User: The target is a TIGR01841 family phasin: MADSAETVKKTVEQTAAKAKAQAAEFQAAGANAFREGIEKSVASLGELNAHSKKNLDAMVESATVAQKGAEALSQQALGFAKSAWEDGVAASKELSTARSVQEFFELQTNWAKKSMERYMSEMTRTNEIVTATVKDSLKPINERVTASVETFQAAR

The starting minibinder is: RLKKILTAQFVLDVAQFAVGILDEVVEFAKGSPRGPEIRREARELASTITREAEELIDEILHN

Structure prediction before any mutation:
């Protein structure tokens, strides 16, 4: 954990401020919102008393889990980009056989539809990864928030 | 002749779509422990796609 103090501050504030937003707005692009929320929330972490150290440790663990999820999502996006290109190359060969502008656009639309269907299938797998990553990232913080509810219960 | 131009445009559009996704991967992987490896892989794939697209477009326009 290089830069642990600064990283911990970023993680704590990012998770606390964005955790509710992430849970409520989890979608296909949730990984980007989750990462952005983590990065921006920690910047304004101010002075916390010593009893908040357990919450900070939980947020460091949450940031580590989130980074591993981001690696998995990045590799999945790499695979999708490669598959879309390969499918597009195959589709370009079919386009050379089109006899009309209408047939040409129908073939192009078919490629886009198949790519969207593949994207939706990959998003289902991505959604499982992101959901598990978010839950695992929030689990240590939720345990500390529940234990520290006396302090944060009024926060939304 | 127009079909070849439209097919080449399709190839270019698909390449730009795929490279755009890879550009997002490069930005998203920033700061990850394995981010440098993932970013390198994404950039290499984007370069490969760009080169293959140029070759395919040239083939389409000369066929």
């Amino acid at each position: 954990m290089a830069d642990s103090a600064e990283t911990v501050k970023k993680t704590v504030e990012q998770t606390a401020a964005k955790a509710k937003a992430q849970a409520a707005e989890f979608q296909a692009a949730g990984a980007n919102a989750f990462r952005e929320g983590i990065e921006k929330s920690v910047a304004s972490l101010g002075e916390l008393n010593a009893h908040s150290k357990k919450n900070l440790d939980a947020m460091v663990e949450s940031a580590t889990v989130a980074q591993k999820g981001a690696e998995a999502l990045s590799q999945q996006a790499l695979g999708f980009a490669k598959s879309a290109w390969e499918d597009g190359v195959a589709a370009s060969k079919e386009l050379s056989t089109a006899r009309s502008v209408q047939e040409f656009f129908e073939l192009q639309t078919n490629w886009a539809k198949k790519s969207m269907e593949r994207y939706m299938s990959e998003m289902t797998r991505t959604n499982e990864i992101v959901t598990a990553t978010v839950k695992d990232s929030l689990k240590p913080i939720n345990e500390r928030v529940t234990a520290s509810v006396e302090t944060f219960q009024a926060a939304r | 002749r127009l079909k070849k131009i439209l097919t080449a445009q399709f190839v270019l559009d698909v390449a730009q779509f795929a490279v755009g996704i890879l550009d997002e991967v490069v930005e998203f992987a920033k700061g990850s422990p394995r981010g440098p490896e993932i970013r390198r892989e994404a950039r290499e794939l984007a370069s490969t796609i760009t080169r293959e697209a140029e070759e395919l477009i040239d083939e389409i326009l000369h066929n």

All structures and binding changes here are computed predictions, not experimental observations.

Can phenylalanine in place of the binder's Leu45 be regarded as beneficial for engaging the target?

Advisor: No, it is predicted to be inconsequential. Leu45, in the second helix, rests against target Lys82, and the larger ring also reaches target Trp85. The pose shifts, with binder Glu41 forming a salt bridge to Lys82 and binder Ser32 meeting target Glu71. These additions bring no clear advantage, so the starting sequence remains the template, the best design so far.

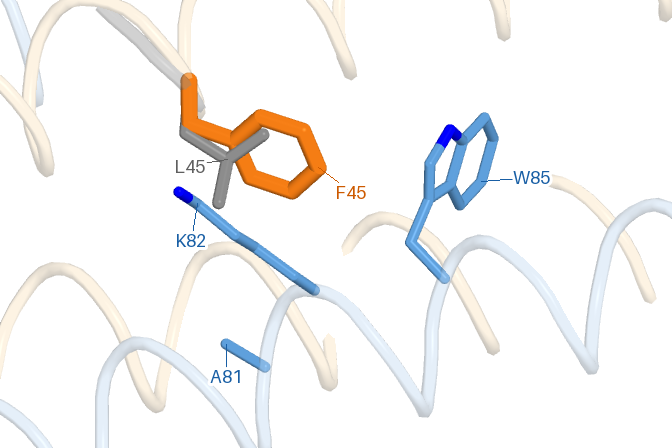
Phenylalanine (orange) in place of Leu45 (gray), with target Ala81, Lys82 and Trp85 (blue). In every panel, a dashed line is a polar contact in that particular model; the discussion ignores those that don't recur across predictions.

User: Is binding preserved, improved or reduced with isoleucine in place of binder Glu52?

Advisor: Preserved, according to the prediction. This second-helix glutamate lies against target Trp85 and hydrogen-bonds to it, whereas isoleucine offers only nonpolar contact. In the shifted pose, binder Val11 leaves Trp85, while binder Phe28, Ser32 and Ile38 gain contacts. Gains and losses may cancel, and the template stays.

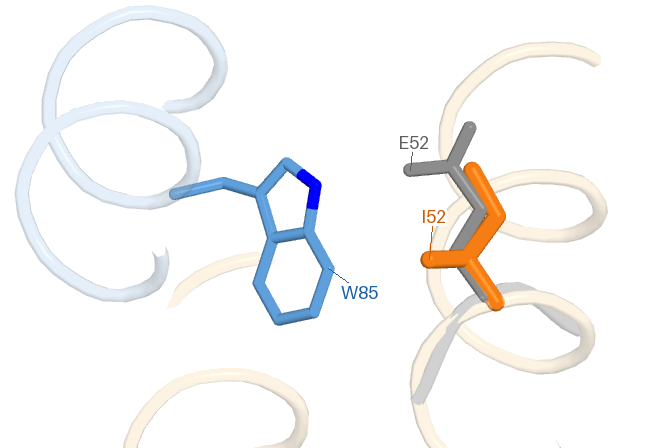
Isoleucine in place of Glu52, beside target Trp85.

User: Does leucine in place of binder Ser32 tighten or loosen the complex?

Advisor: It tightens the modelled complex. Ser32, in the loop between the helices, only grazes target Gln67 and Glu71. With a shift in pose, leucine settles against target Ala70 and Glu71, probably covering surface that serine is too small to bury. This design becomes the template.

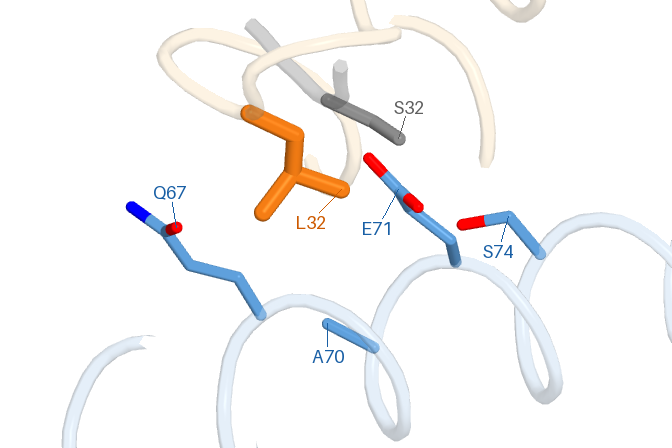
Leucine in place of Ser32, with target Gln67, Ala70, Glu71 and Ser74.

User: True or false: a binder with phenylalanine in place of Thr7, valine in place of Ala18 and tyrosine in place of Arg34 binds about as well as the template?

Advisor: False; it is predicted to bind far worse. In the first helix, position 7 trades target Ser92 for Leu95, Ser96 and Phe104, while position 18 extends from target Ala81 to Ala84 and Trp85. In the loop, Tyr34 loses Arg34's backbone hydrogen bond and most of its contact with target Glu71. Binder Lys3 also stops resting against target Ser96 and Phe104. Crowding may be responsible, but no single substitution can be blamed.

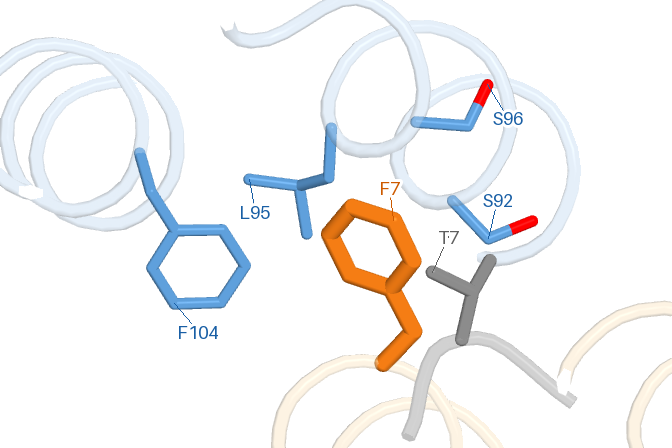
Phenylalanine in place of Thr7, with target Ser92, Leu95, Ser96 and Phe104.

User: Is recognition compromised when the binder has phenylalanine in place of Leu32, valine in place of Pro33 and valine in place of Ala53?

Advisor: Yes, predicted recognition suffers. Phe32 retains target Ala70 and Glu71 and adds Gln67, which Val33 touches as proline does. Position 53, in the second helix, stays against target Trp85. The contacts do not explain the decline, though removing proline may make the loop more flexible.

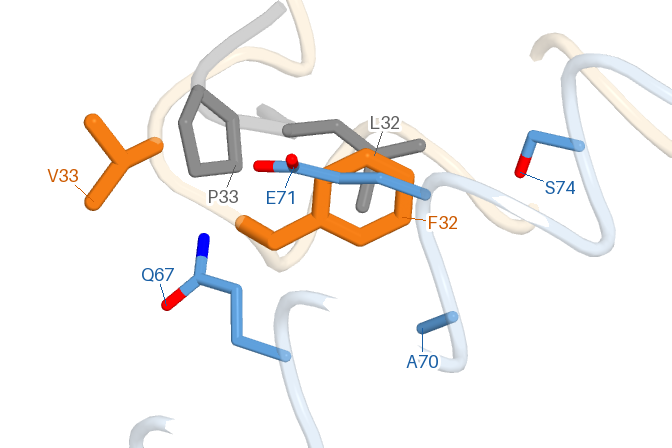
Phenylalanine in place of Leu32 and valine in place of Pro33, with target Gln67, Ala70 and Glu71.

User: How does valine in place of binder Glu52 rank against the template?

Advisor: Level with it in predicted binding. Like isoleucine, valine keeps contact with target Trp85 without the hydrogen bond, which suggests that this bond contributes little. The template keeps Glu52.

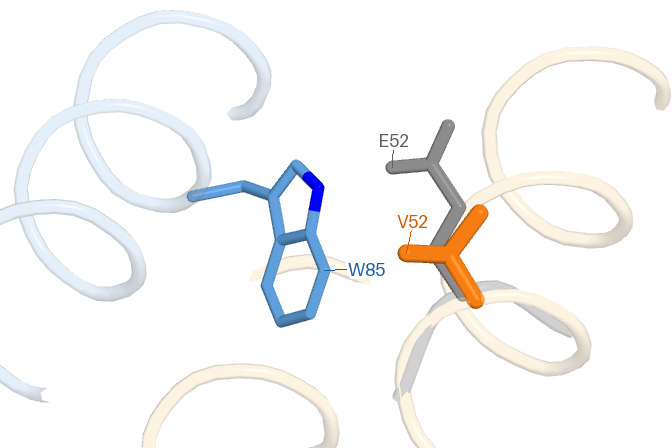
Valine in place of Glu52, beside target Trp85.

User: Does the binder benefit from methionine in place of Val25, tyrosine in place of Phe28 and aspartate in place of Glu52?

Advisor: No, the combination is predicted to be detrimental. In the first helix, Met25 keeps target Ser74 and also reaches Ala77 and Leu78, while Tyr28 keeps target Ala70 and adds Gln27 and Ala31. The shorter Asp52 loses the hydrogen bond to target Trp85 and scarcely reaches it. The pose shifts, perhaps to accommodate the bulkier residues, but the individual effects cannot be separated.

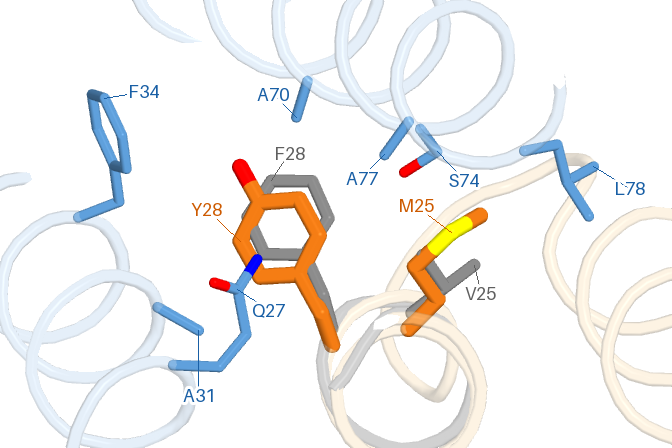
Tyrosine in place of Phe28 and methionine in place of Val25, with target Gln27, Ala31, Ala70, Ser74, Ala77 and Leu78.

User: Is binding preserved, improved or reduced with leucine in place of binder Glu41?

Advisor: Predicted binding is preserved. From the second helix, Glu41 only brushes target Gln75 and Leu78, and leucine hardly reaches Leu78 either. It probably buries too little surface to matter, and is not kept.

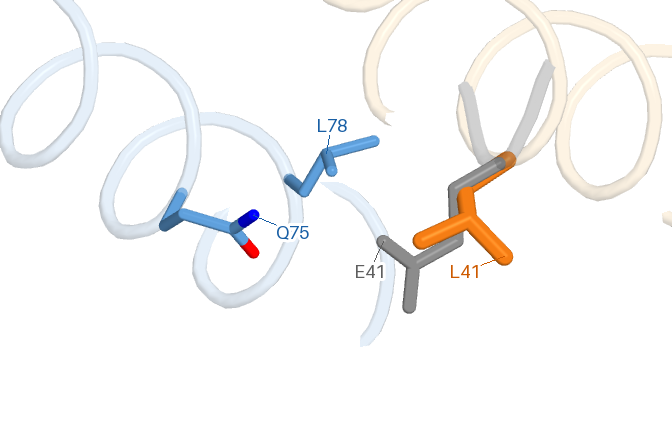
Leucine in place of Glu41, with target Gln75 and Leu78.

User: Does methionine in place of binder Asp13 tighten or loosen the complex?

Advisor: Neither; computed binding is about the same. Asp13, in the first helix, has no consistent target partner, while methionine reaches target Trp111 in a shifted pose. Methionine generally suits aromatic neighbours, but here the contact earns it no place in the template.

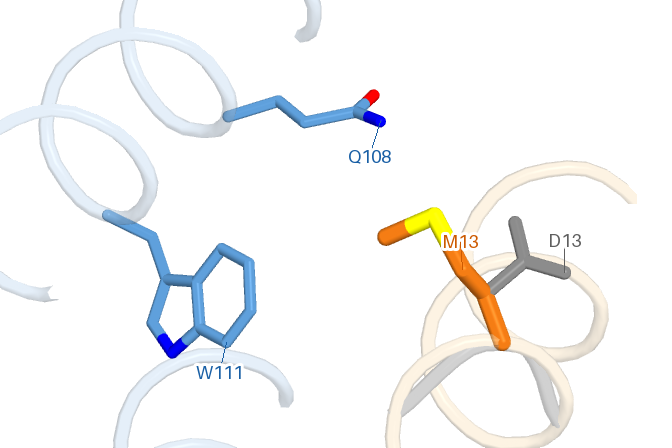
Methionine in place of Asp13, with target Gln108 and Trp111.

User: True or false: a binder with tyrosine in place of Phe10, phenylalanine in place of Leu32 and leucine in place of Ile38 roughly matches the template?

Advisor: True, they are expected to bind about equally. Phe10, in the first helix, nestles among target Gly88, Ala91, Ser92, Leu95 and Trp111; the more polar tyrosine loses Ser92 and Trp111. Phe32 retains target Ala70 and Glu71, and Leu38, in the second helix, retains target Glu71 and Ser74. Binder Val14 loses Trp111, while binder Arg34 exchanges its backbone hydrogen bond to Glu71 for a salt bridge, possibly compensating. The template is unchanged.

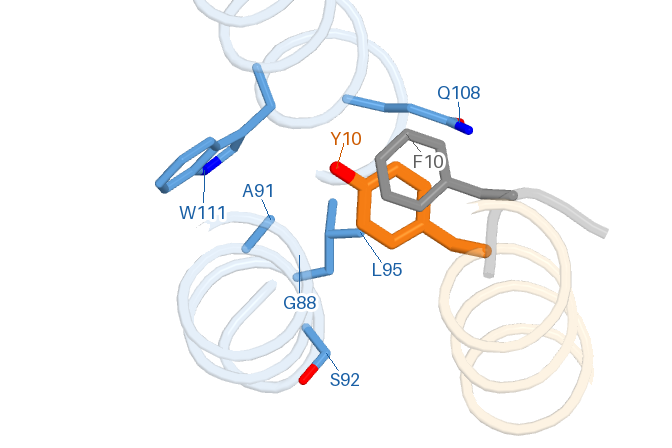
Tyrosine in place of Phe10, with target Gly88, Ala91, Ser92, Leu95 and Trp111.

User: Where does valine in place of binder Ala53 rank on its own?

Advisor: Level with the template in the prediction, so alanine stays. Either residue touches target Trp85. Binder Ile38 gains target Gln75, while binder Lys3 loses its packing against target Ser96. This suggests that the earlier decline with Phe32 and Val33 is not due to Val53 alone.

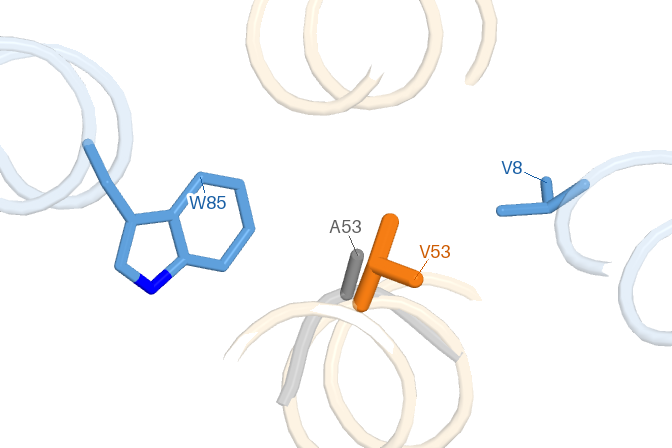
Valine in place of Ala53, with target Val8 and Trp85.

User: Is it beneficial to give the binder serine in place of Arg1, serine in place of Ala42 and asparagine in place of Glu52?

Advisor: Yes, it benefits predicted binding. Position 1, at the chain's tip, has no lasting target contact either way, and position 42, in the second helix, still just skims target Leu78. Asn52 gives up the hydrogen bond and most of the contact with target Trp85. The contacts do not account for the gain, and no substitution can take sole credit. All three join Leu32 in the template.

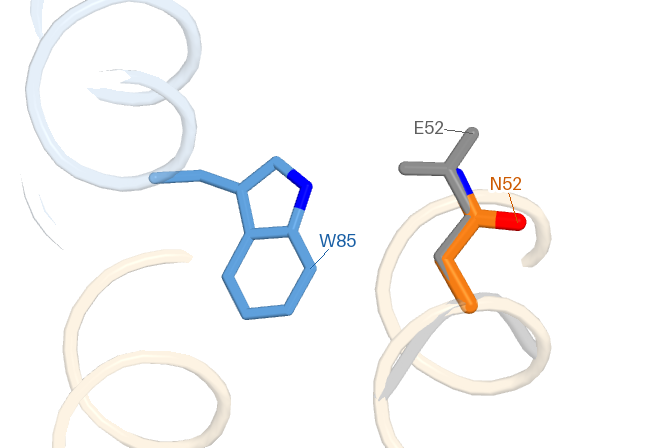
Asparagine in place of Glu52, beside target Trp85.

User: Is binding preserved, improved or reduced when the binder has tryptophan in place of Lys3, serine in place of Leu32 and tyrosine in place of Gly35?

Advisor: Greatly reduced, in the prediction. Lys3, early in the first helix, hydrogen-bonds to the backbone of target Ser96 and Ala98. Tryptophan loses those bonds and lies against target Ser100, Val101 and Phe104. Ser32 hydrogen-bonds to target Glu71 but gives up Ala70, and position 35, in the second helix, still has no stable partner. The pose shifts, and binder Arg34 loses its backbone bond to Glu71. Undoing the favorable Leu32 probably contributes, and losing the lysine may too.

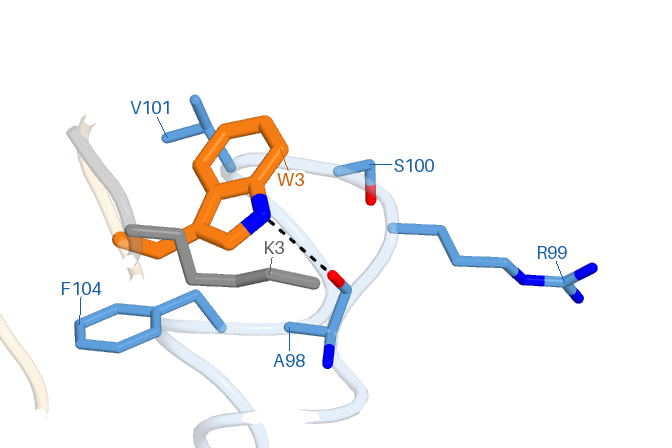
Tryptophan in place of Lys3, with target Ala98, Ser100, Val101 and Phe104.

User: Does the complex tighten or loosen when the binder has tyrosine in place of Lys3, phenylalanine in place of Leu6 and phenylalanine in place of Val11?

Advisor: The modelled complex loosens sharply. Tyr3 hydrogen-bonds to the target backbone at Ser100 and Val101 instead of Ser96 and Ala98. Further along the first helix, Phe6 retains target Phe104, and Phe11 keeps target Trp85 and adds Val89. Binder Phe10 loses target Gln108. Replacing Lys3 again accompanies a large drop, although the other rings could also be too bulky.

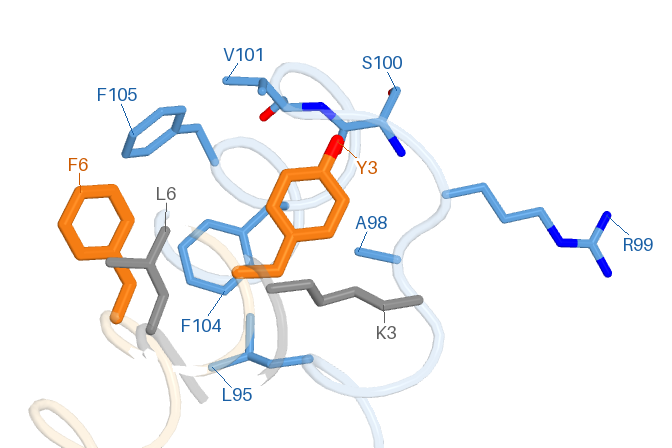
Tyrosine in place of Lys3 and phenylalanine in place of Leu6, with target Ala98, Ser100, Val101 and Phe104.

User: True or false: asparagine in place of binder Val14 leaves binding about equal to the template's?

Advisor: False; this design is predicted to bind better and becomes the template. Both residues sit in the first helix against target Trp85, Gly88 and Trp111, and binder Phe10 loses target Gln108. An amide may interact favorably with the tryptophan rings, but no new hydrogen bond appears, and the contacts leave the gain unexplained.

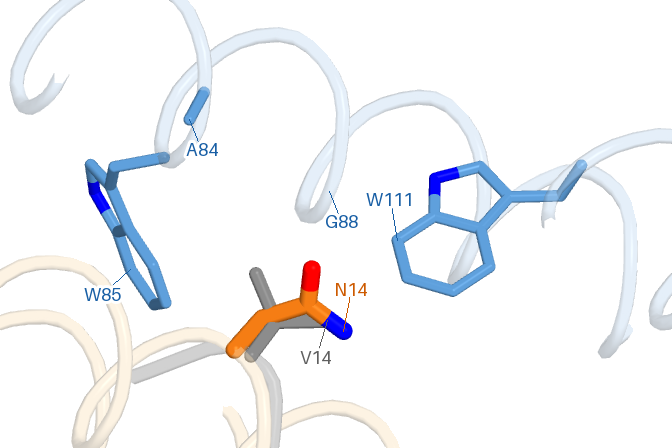
Asparagine in place of Val14, with target Ala84, Trp85, Gly88 and Trp111.

User: Does glycine in place of binder Arg34 compromise recognition?

Advisor: No, predicted recognition is unaffected. Glycine loses arginine's packing against target Glu71 but keeps the backbone hydrogen bond, which may matter more than the side chain. Elsewhere, binder Phe28 gains target Phe34 and binder Thr7 loses target Ser92. The template retains arginine.

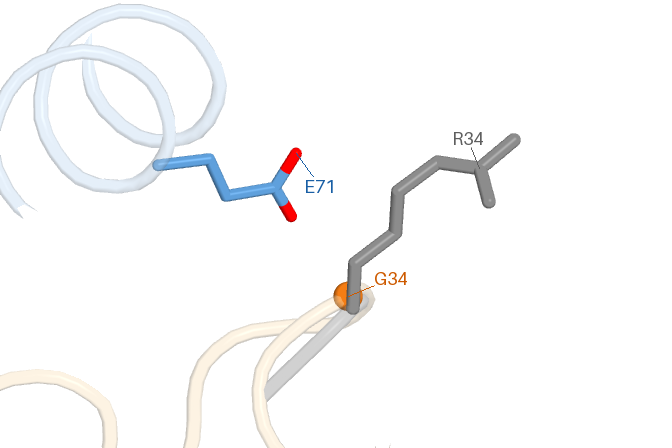
Glycine in place of Arg34, beside target Glu71.

User: How does valine in place of binder Ala53 rank against the present template?

Advisor: Level again in computed binding. Contact with target Trp85 persists, while binder Ala18 loses target Ala81. The extra methyl groups seem to offer nothing, so alanine remains.

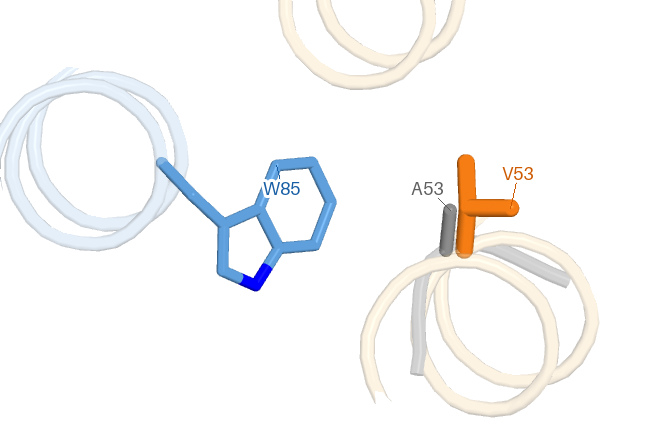
Valine in place of Ala53, beside target Trp85.

User: Can asparagine in place of binder Val25 be considered beneficial?

Advisor: No, its predicted effect is negligible. Valine touches target Ser74 and Ala77; asparagine drops Ala77 but hydrogen-bonds to the backbone of Ser74. Binder Gln9 and Leu12 also gain contacts near the target's amino terminus. The new bonds may merely repay the cost of taking polar groups out of water, and the template stands.

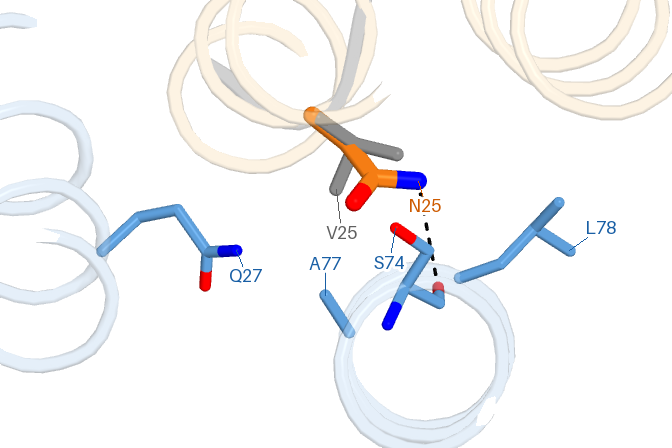
Asparagine in place of Val25, with target Gln27, Ser74, Ala77 and Leu78.

User: Which design is best overall?

Advisor: The one carrying Ser1, Asn14, Leu32, Ser42 and Asn52. It is predicted to bind far better than the start, with a confidently modelled interface: SLKKILTAQFVLDNAQFAVGILDEVVEFAKGLPRGPEIRRESRELASTITRNAEELIDEILHN

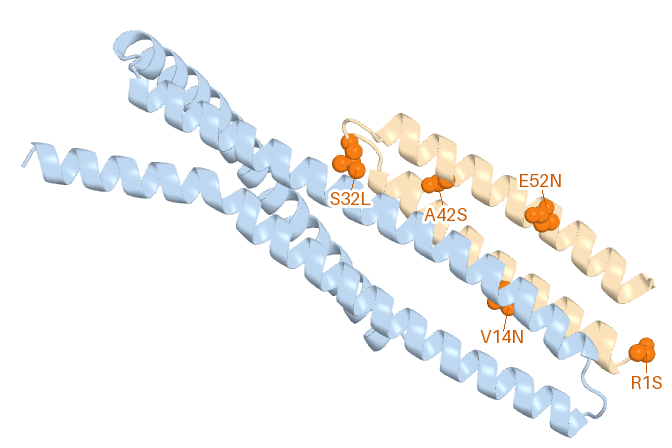
The whole complex, with the target pale blue, the binder pale orange and side chains that differ from the start as orange spheres.

User: What does this target want from a binder?

Advisor: The predictions favor a largely nonpolar face along the target's helical surface. Binder Phe10 fits between target Gly88, Leu95 and Trp111, while binder Phe17, Ile21 and Leu22 cover the target from Ala77 to Ala84. Binder Val11, Ala15, Ile49 and Ala53 surround target Trp85.

On the binder, they prefer asparagine to valine at 14, leucine to serine at 32, and Ser1, Ser42 and Asn52 as a group. Lysine at 3, bonded to the target backbone, appears worth keeping, whereas position 52 needs no hydrogen bond. Extra hydrophobic surface at 13, 41, 45 or 53 brings no predicted gain. Above all, the predictions argue against adding several bulky residues together when one is an aromatic at position 3 or 7.